User: The target is the SEA domain of mouse uromodulin-like 1: DAQVFQVTIRIMDRNLTEQILDCSSGEFWNFSRQLFHEVQNSFPQAISDLYRQGRLRMQIVSLQAGSLVVTLRLTLQDPDFSVGVHTLTPMLPVLSVSNVFQVDQQRTFVQDWDE

The starting antibody Fv, numbered sequentially along each chain, is: VH: EVQLVESGGGLVQPGGSLRLSCAASGFTISNYSMNWVRQAPGKGLEWVGEIRKPFGGVTTHYAESVKGRFTISRDDSKNSLYLQMNSLKTEDTAVYYCARMPDPFVYYTDEELKNSPWGQGTTVTVSS VL: DIVMTQTPLSLSVTPGQPASISCKSSQSVVFPNGITRLNWVLQKPGQSPQRLIYEVSNRASGVPDRFSGSGSGTDFTLKISRVEAEDVGVYYCMQNVRLPTFGQGTKLEIK

Computed backbone of the complex, before any changes:
Amino acid sequence: DAQVFQVTIRIMDRNLTEQILDCSSGEFWNFSRQLFHEVQNSFPQAISDLYRQGRLRMQIVSLQAGSLVVTLRLTLQDPDFSVGVHTLTPMLPVLSVSNVFQVDQQRTFVQDWDE
Amino acid sequence: EVQLVESGGGLVQPGGSLRLSCAASGFTISNYSMNWVRQAPGKGLEWVGEIRKPFGGVTTHYAESVKGRFTISRDDSKNSLYLQMNSLKTEDTAVYYCARMPDPFVYYTDEELKNSPWGQGTTVTVSS
Amino acid sequence: DIVMTQTPLSLSVTPGQPASISCKSSQSVVFPNGITRLNWVLQKPGQSPQRLIYEVSNRASGVPDRFSGSGSGTDFTLKISRVEAEDVGVYYCMQNVRLPTFGQGTKLEIK
């Protein structure tokens, strides 16, 4: 079974540009790598274990203005433990002290994926 | 498991049209960059075009040699990729492969990256 | 477009001996934080292409450990430590940082 969450991150020291929206550009690739690395490093241990086991999928689903607002979809494939939004919220304070991005803690949050 | 199967190849005269299909199984095509690659007899591999679904929208790109004549589309309900080829030229004669490639908006699982299928190909011959 | 240039274009190898194929890109396919979208693809005689190596050095599923990839920036190498008869075919390097492009191919044959 897959469980799906949304992580919304507001990054104050980046701006929405045409280059960052162009998925073939170097700016997009640099940004996406830095973003995925910082998000991966913010995971609590149980989530990091799923990631290392190749059972975590991360997808950028939206980039919007407001400095830069990123929406990620996280998919946890067959977790062998109980997961919910509370499982992921410990990543938020870690993201807030990132050395790579100035993250707005008040506009950075996790919720269940609701389509 | 993950598999791509092309069909629709055949013999066609210059100026004609042909539609190729690529049926995918074992994965969802909207999660990837789906590509057409061709190989003319005795030649190397040549990328033809791609289709992706970033942010819920559809984006296509084409090699200059086919732009304006070829159109890539997909039907997500049938998990299938298509290549519509119009105004065919003799230099379009090739084996056409569909191939799954990573979408840059997605960080994939190890299983997804290690199993990146190519189809078996379908032959298009354009001659008078 | 990023041009991928392979050398040599043809290679004859005695079984059991090593082989090395070079690939150079006209532009960097390495982002500043280390991600490189450089792949190696093998097409055996009469078969469809199959991916051997992704992201410079990672072997695809089912690829023997005698195949290894390396490189950085614009210079990449595929090595086969001990060539076997089943390794015959055409080897392509390919980047998919921007619109995908392939090298010209290197035909590997057995002496």
């Amino acid at each position: 079974d897959a469980q799906v969450f949304q992580v919304t991150i507001r990054i104050m020291d980046r701006n929405l540009t045409e280059q960052i929206l162009d998925c073939s550009s170097g700016e997009f690739w640099n940004f996406s790598r830095q973003l995925f690395h910082e998000v991966q490093n913010s995971f609590p241990q149980a989530i990091s274990d799923l990631y290392r086991q190749g059972r975590l999928r991360m997808q950028i689903v939206s980039l919007q203005a407001g400095s830069l607002v990123v929406t990620l979809r996280l998919t946890l494939q067959d977790p062998d433990f109980s997961v919910g939004v509370h499982t992921l919220t410990p990543m938020l304070p870690v993201l807030s002290v990132s050395n790579v991005f100035q993250v707005d803690q008040q506009r950075t949050f996790v919720q269940d994926w609701d389509e | 498991e993950v598999q791509l199967v092309e069909s629709g190849g055949g013999l066609v005269q210059p100026g004609g049209s042909l539609r190729l299909s690529c049926a995918a199984s074992g994965f969802t095509i909207s999660n990837y960059s789906m590509n057409w690659v061709r190989q003319a007899p005795g030649k190397g591999l040549e990328w033809v075009g791609e289709i992706r679904k970033p942010f819920g929208g559809v984006t296509t790109h084409y090699a200059e040699s086919v732009k304006g004549r070829f159109t890539i589309s997909r039907d997500d309900s049938k998990n299938s990729l298509y290549l519509q080829m119009n105004s065919l030229k003799t230099e379009d004669t090739a084996v056409y492969y569909c191939a799954r490639m990573p979408d840059p908006f997605v960080y994939y699982t190890d299983e997804e990256l290690k199993n990146s299928p190519w189809g078996q190909g379908t032959t298009v011959t354009v001659s008078s | 477009d990023i041009v991928m240039t392979q050398t040599p274009l043809s290679l004859s190898v005695t079984p059991g001996q090593p082989a090395s194929i070079s690939c150079k890109s006209s532009q960097s396919v390495v982002f500043p934080n280390g991600i490189t979208r450089l792949n190696w693809v093998l097409q055996k005689p009469g078969q469809s292409p199959q991916r051997l190596i992704y992201e410079v050095s990672n072997r695809a599923s089912g690829v023997p450990d005698r195949f290894s990839g390396s490189g950085s920036g614009t210079d990449f190498t595929l090595k086969i430590s001990r060539v076997e008869a089943e390794d015959v075919g055409v080897y392509y390097c390919m980047q998919n940082v921007r619109l995908p492009t392939f090298g010209q191919g290197t035909k590997l044959e057995i002496k």

Every structure and effect on binding described here is computationally predicted, not measured in a laboratory.

True or false: VH D103->S makes the antibody a weaker binder.

Model: True, predicted binding is far weaker. VH D103, in CDR-H3, has no stable contact with the target, yet with serine there the antibody cannot be placed reliably. The contacts don't explain this, and the starting design remains the incumbent.

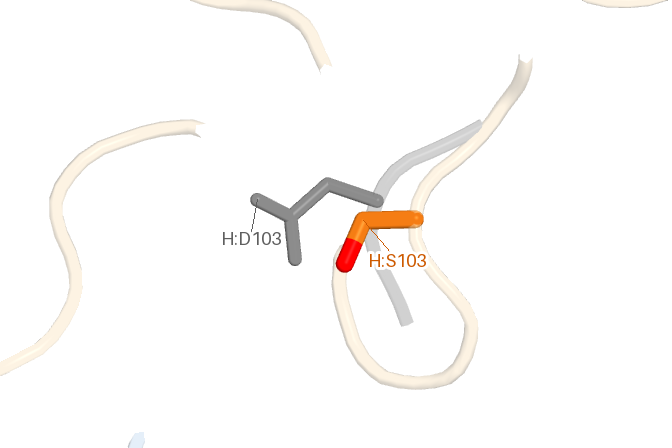
VH D103->S with the old binder overlaid on the new pose, the old side chain gray and the new orange; target residues, blue in close-ups, are too distant to appear. Dashes in these pictures mark polar contacts in a single prediction; the text counts only contacts that most of the models share.

User: If a candidate with VL P32->E, N33->E and R37->A were made, would it lose grip?

Model: Yes, its predicted grip would loosen greatly, so the incumbent stays. These CDR-L1 residues face a target helix: VL N33 rests against target R33, while VL P32 and R37 graze target N30 and W29. Afterward, no dependable binding arrangement emerges. The shift toward negative charge or the loss of proline's rigidity may unsettle the loop, but no mutation is isolated.

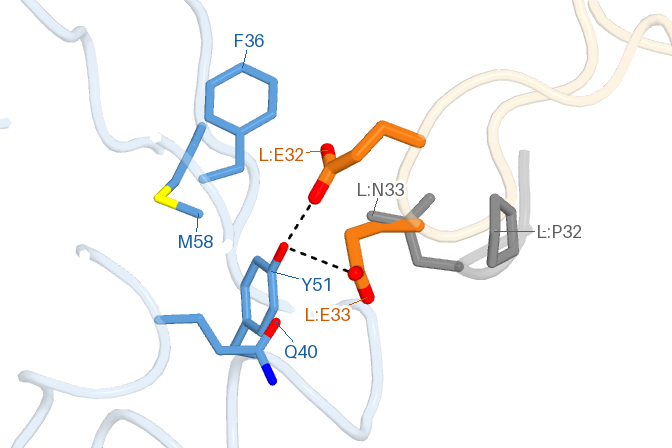
VL P32->E and N33->E with target F36, Q40, Y51 and M58, the old binder overlaid on the new pose.

User: How would VH I29->V, N31->D and D110->P change the interaction?

Model: They likely wouldn't change predicted binding, and they are not kept. In CDR-H1, position 29 makes no lasting contact either way, while VH D31 turns a simple contact with target R57 into salt bridges with target R57 and R73. In CDR-H3, proline meets target G54 as aspartate does. Other CDR-H3 contacts come and go, including a lost one between VH Y107 and target M58, so gains and losses may cancel.

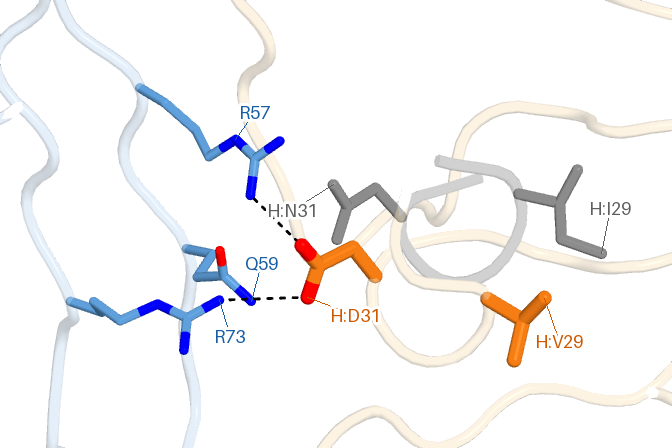
VH N31->D and I29->V with target R57, Q59 and R73.

User: True or false: VH M101->D weakens binding.

Model: False, predicted binding is stronger, and this candidate becomes the incumbent. Neither residue at this CDR-H3 position steadily touches the target, so the effect is probably indirect, perhaps through loop shape. VH R52 gains a hydrogen bond to the target C23 backbone, VH P104 gains a backbone hydrogen bond to target S32, and VH Y107 reaches target Q40. VH N31, F55 and T109 lose contact with target R57, I60 and R55, respectively.

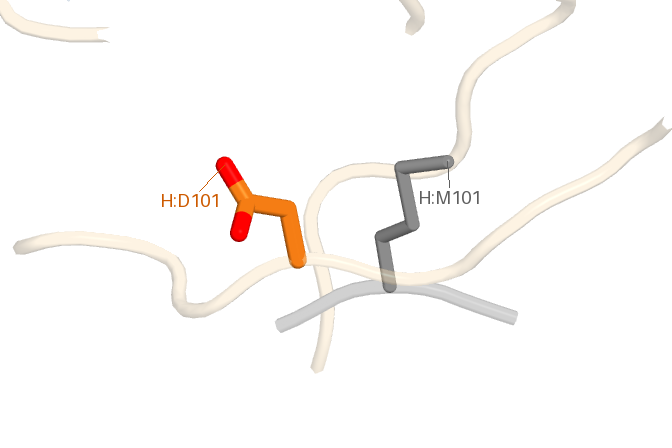
VH M101->D, with no target residue near enough to draw.

User: Would a candidate with VH R52->S, VH F105->Y and VL F31->Y lose grip?

Model: Yes, its modelled grip would be far looser, and the incumbent stands. In the incumbent, VH R52 in CDR-H2 bonds to the target C23 backbone, VH F105 nestles among target C23, F28 and I60, and VL F31 lies against target G26 and W29. The candidate has no trustworthy placement. Removing a hydrogen bond donor or adding a hydroxyl to a nonpolar patch could each contribute.

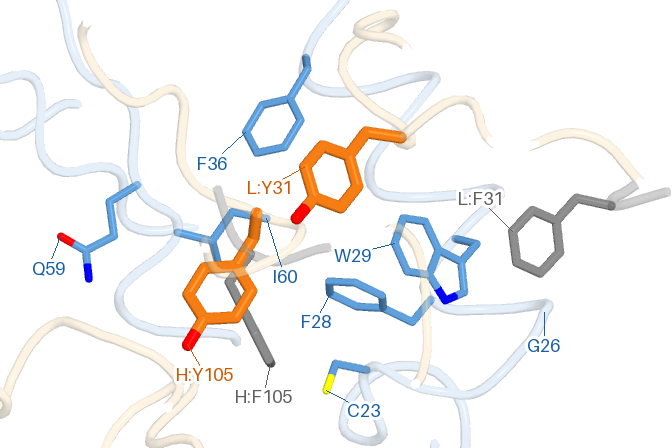
VH F105->Y and VL F31->Y with target residues including C23, G26, F28, W29 and I60.

User: What would VL N33->S do to the interaction?

Model: It is predicted to strengthen it, making this candidate the incumbent. Serine keeps asparagine's hydrogen bond to target N30 and also fits closely against that residue, although VH P54 loses touch with target C23. The shorter polar side chain may sit more comfortably beside the helix.

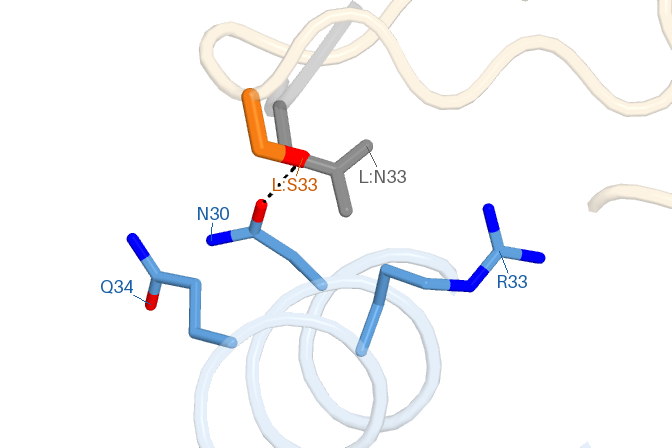
VL N33->S with target N30, R33 and Q34.

User: True or false: VH V106->F makes a weaker binder.

Model: False; computed binding barely shifts, so valine stays. Both side chains at this CDR-H3 position lean on Q59 in a target strand. Elsewhere, VL S33 switches its hydrogen bond from target N30 to the target G26 backbone, and VH R52 loses its bond to target C23. The larger ring finds no additional partner.

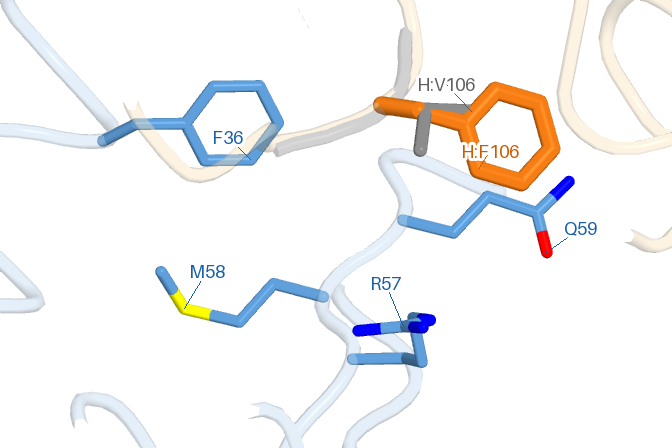
VH V106->F with target F36, R57, M58 and Q59.

User: If the VH V106->Y variant were made, would it lose grip?

Model: No, its expected grip stays about the same, and the incumbent is unchanged. Tyrosine keeps the contact with target Q59 and adds a hydrogen bond to it, but VL R37 comes close to the similarly charged target R33. Repulsion may offset the gain, or the new bond may merely replace one with water.

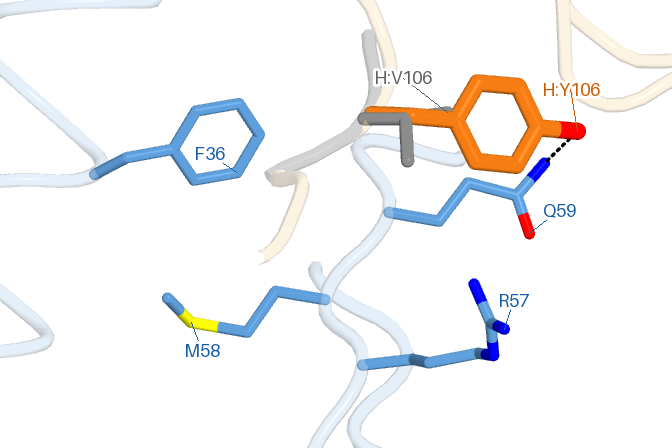
VH V106->Y with target F36, R57, M58 and Q59.

User: How would VH N31->K, R52->S and F105->Y change the interaction?

Model: They would weaken it severely in the prediction, so none is kept. The incumbent has hydrogen bonds from VH N31 to target Q59 and from VH R52 to target C23, plus a backbone pairing between VH F105 and target I60. The candidate finds no convincing fit. VH R52->S and F105->Y again accompany a large loss, casting suspicion on that pair without clearing the lysine.

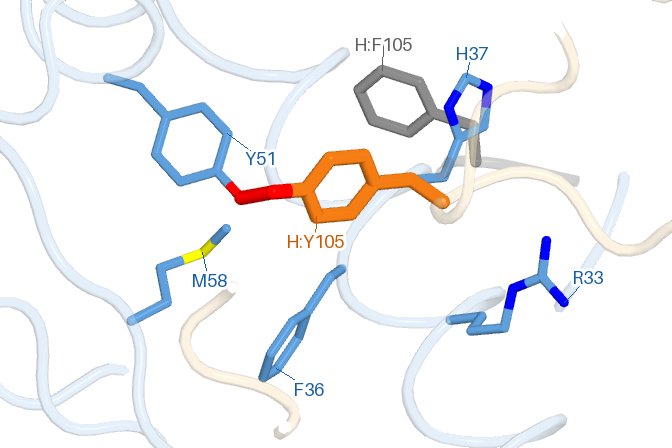
VH F105->Y with target R33, F36, H37, Y51 and M58, the old binder overlaid on the new pose.

User: True or false: VH T59->Y weakens binding.

Model: True, predicted binding is slightly weaker, so threonine stays. This CDR-H2 threonine only brushes target C23, whereas tyrosine presses against it and hydrogen bonds to target S24. CDR-H3 also gains contacts with target Y51 and R57. These gains don't explain the decline: a busier interface need not be a better one.

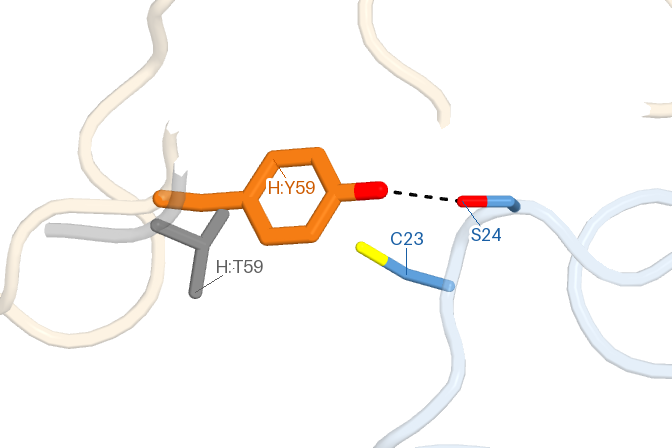
VH T59->Y with target C23 and S24.

User: Would a VH Y107->W candidate lose its hold on the target?

Model: No, its predicted hold is about equal, and the incumbent remains. This CDR-H3 tyrosine sits among target F36, Q40, Y51 and M58, pairing backbones with the last. Tryptophan preserves all that, reaches target L56 and adds hydrogen bonds with target Q40 and R57. However, VH R52 and VL S33 lose their bonds to target C23 and N30, possibly cancelling the benefit.

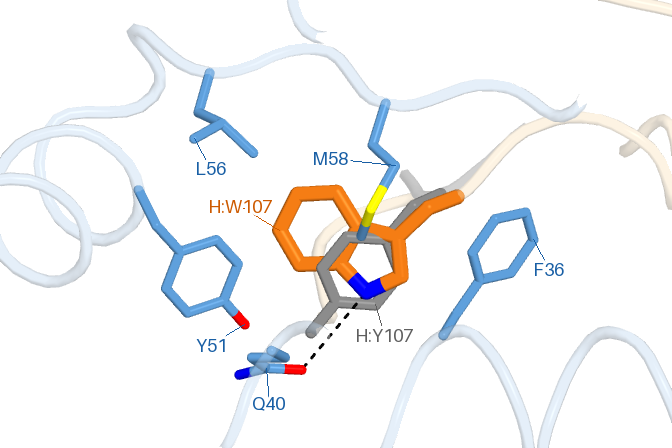
VH Y107->W with target F36, Q40, Y51, L56 and M58.

User: How would VH T59->I, D103->M and D110->F affect the interaction?

Model: They are predicted to weaken it greatly and are dropped. The original residues only skim target C23, W29 and Y51, respectively, yet the candidate cannot be positioned with confidence. Each mutation swaps a polar side chain for a hydrophobic one, which might disturb the loops, but such light contacts identify no culprit.

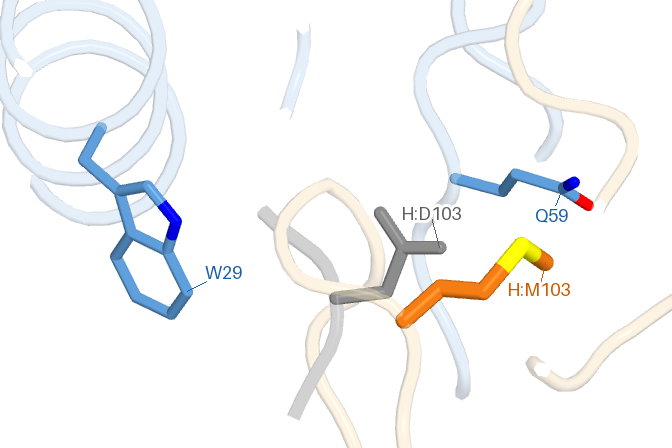
VH D103->M with target W29 and Q59.

User: True or false: VH D103->S, VL F31->Y and VL S33->N together make a weaker binder.

Model: False, predicted binding is slightly stronger, and this candidate becomes the incumbent. VL Y31 stays against target G26 and adds a hydrogen bond to its backbone. The restored VL N33 touches target N30 without serine's hydrogen bond, and VH position 103 still just grazes target W29. VH Y107 and Y108 gain backbone hydrogen bonds to target R57 and Y51. No single mutation can take the credit, and since VH D103->S alone fares badly in the starting design, its effect seems to depend on the surrounding sequence.

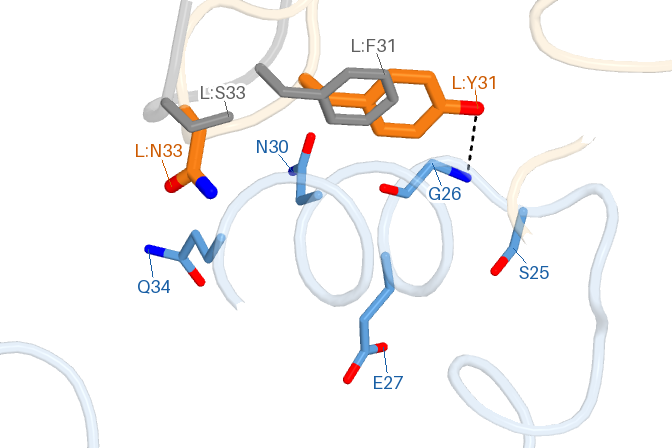
VL F31->Y and S33->N with target S25, G26, E27, N30 and Q34.

User: If the VL N33->D variant were made, would it lose grip?

Model: Yes, its computed grip would loosen sharply, so asparagine stays. The antibody adopts a different pose, with aspartate against target F36 where asparagine meets target N30. The two side chains are nearly the same size, suggesting that negative charge or the loss of the amide donor is the problem. That fits the earlier candidate containing glutamate here.

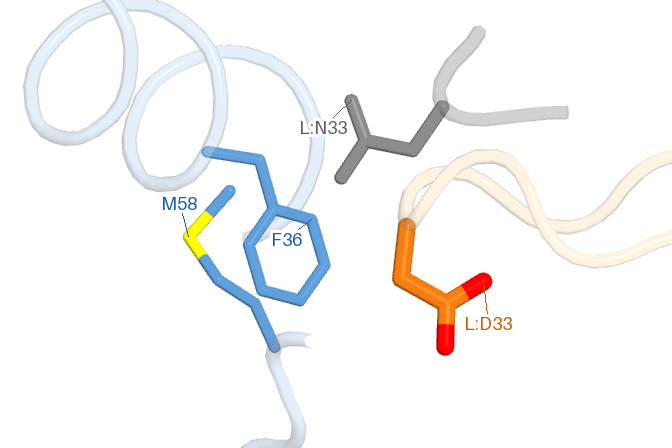
VL N33->D with target F36 and M58, the old binder overlaid on the new pose.

User: How would VH R52->S, VH F105->Y and VL Y31->F change the interaction?

Model: The modelled interaction would be far weaker, and the incumbent holds. VH Y105 keeps phenylalanine's contacts and adds hydrogen bonds to the target backbone at L21 and C23. But VH S52 and VL F31 lack the bonds to target C23 and G26, and VH Y107 and Y108 lose theirs to target R57 and Y51. Every candidate pairing VH R52->S with F105->Y fares badly, though their separate effects are unknown.

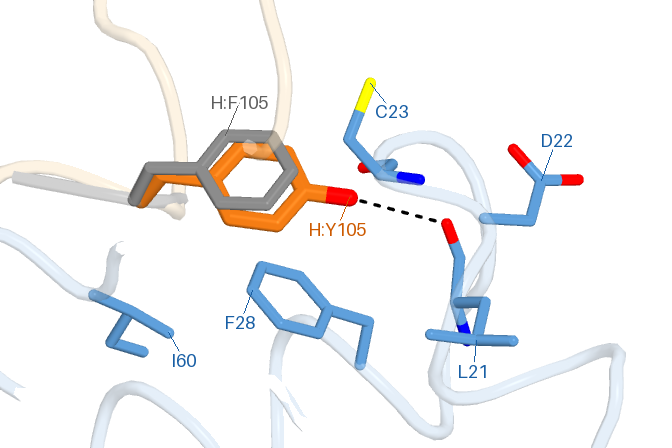
VH F105->Y with target L21, D22, C23, F28 and I60.

User: True or false: VH Y108->F weakens binding.

Model: True, predicted binding is much weaker, so tyrosine stays. This CDR-H3 residue has a backbone hydrogen bond to target Y51, and with phenylalanine no reliable complex emerges. That contact doesn't readily explain the loss, since only the side-chain hydroxyl is removed. The hydroxyl may help support the loop.

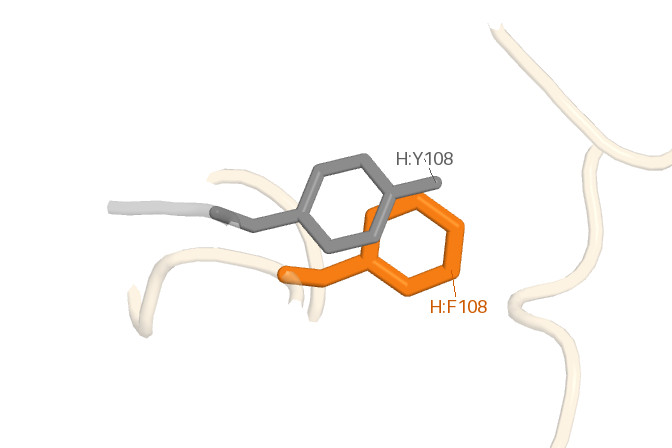
VH Y108->F, the old binder overlaid on the new pose, with no target residue near enough to draw.

User: Would a candidate with VH F105->W, VH E112->D and VL R98->M lose grip?

Model: Yes, its predicted grip would be far looser, and the incumbent is kept. The pose changes: VH W105 still touches target C23 and F28 and reaches target W29, but the backbone pairing with target I60 is gone. VH D112 lacks glutamate's salt bridge to target R57, while VL M98 in CDR-L3 newly meets target W29. The ring may be too bulky or the acid too short, but the effects cannot be separated.

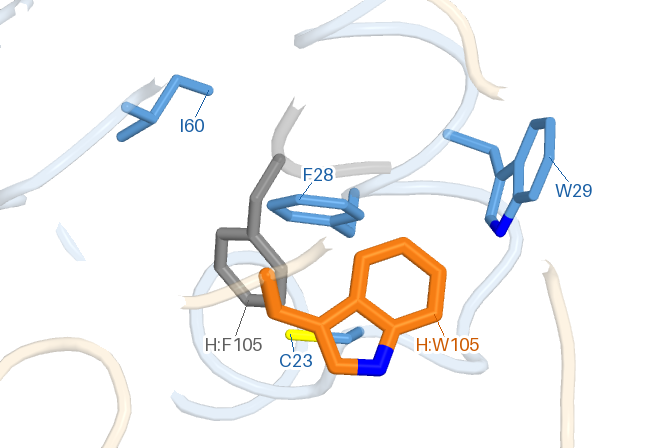
VH F105->W with target C23, F28, W29 and I60.

User: Which design is best overall?

Model: It is the incumbent carrying VH M101->D, VH D103->S and VL F31->Y: VH: EVQLVESGGGLVQPGGSLRLSCAASGFTISNYSMNWVRQAPGKGLEWVGEIRKPFGGVTTHYAESVKGRFTISRDDSKNSLYLQMNSLKTEDTAVYYCARDPSPFVYYTDEELKNSPWGQGTTVTVSS VL: DIVMTQTPLSLSVTPGQPASISCKSSQSVVYPNGITRLNWVLQKPGQSPQRLIYEVSNRASGVPDRFSGSGSGTDFTLKISRVEAEDVGVYYCMQNVRLPTFGQGTKLEIK

It is predicted to bind far better than the starting design, with moderate confidence in the modelled interface.

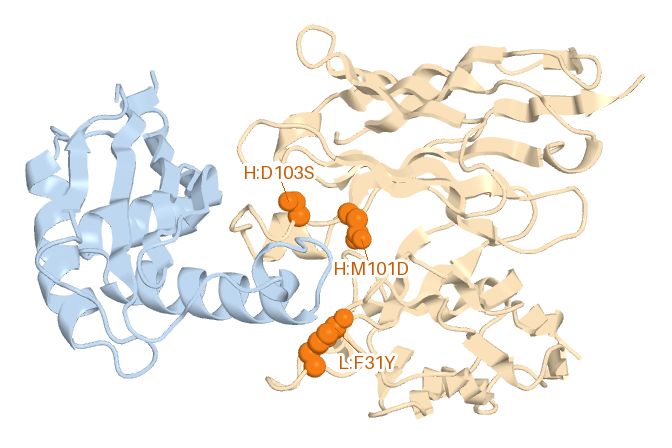
The whole final complex, with the target pale blue, the binder pale orange and side chains that differ from the start as orange spheres.

User: What does this target want from a binder?

Model: The predictions favor a CDR-H3 that pairs its backbone with the target strand at M58 and I60 and sets aromatic rings alongside: phenylalanine at VH 105 against target C23 and F28, and tyrosine or tryptophan at VH 107 among target F36, Q40 and Y51. Between them, VH 106 tolerates larger rings without benefit. Aspartate at VH 101 and tyrosine at VH 108 are favored, perhaps for shaping the loop.

Around this core, the favored design has VH R52 bonding to the target C23 backbone, VH F55 covering target V61 to L63, and the acidic VH E112 and VL E55 pairing with target R57 and R33. Along the target helix, it uses an aromatic residue at VL 31, while VL 33 suits a small, neutral polar one such as serine or asparagine.

The predictions argue against an acid at VL 33, removing the VH Y108 hydroxyl, combining VH R52->S with F105->Y, and making VH 59, 103 and 110 hydrophobic together. They favor preserving the overall fit of the loops over simply adding bulk or contacts.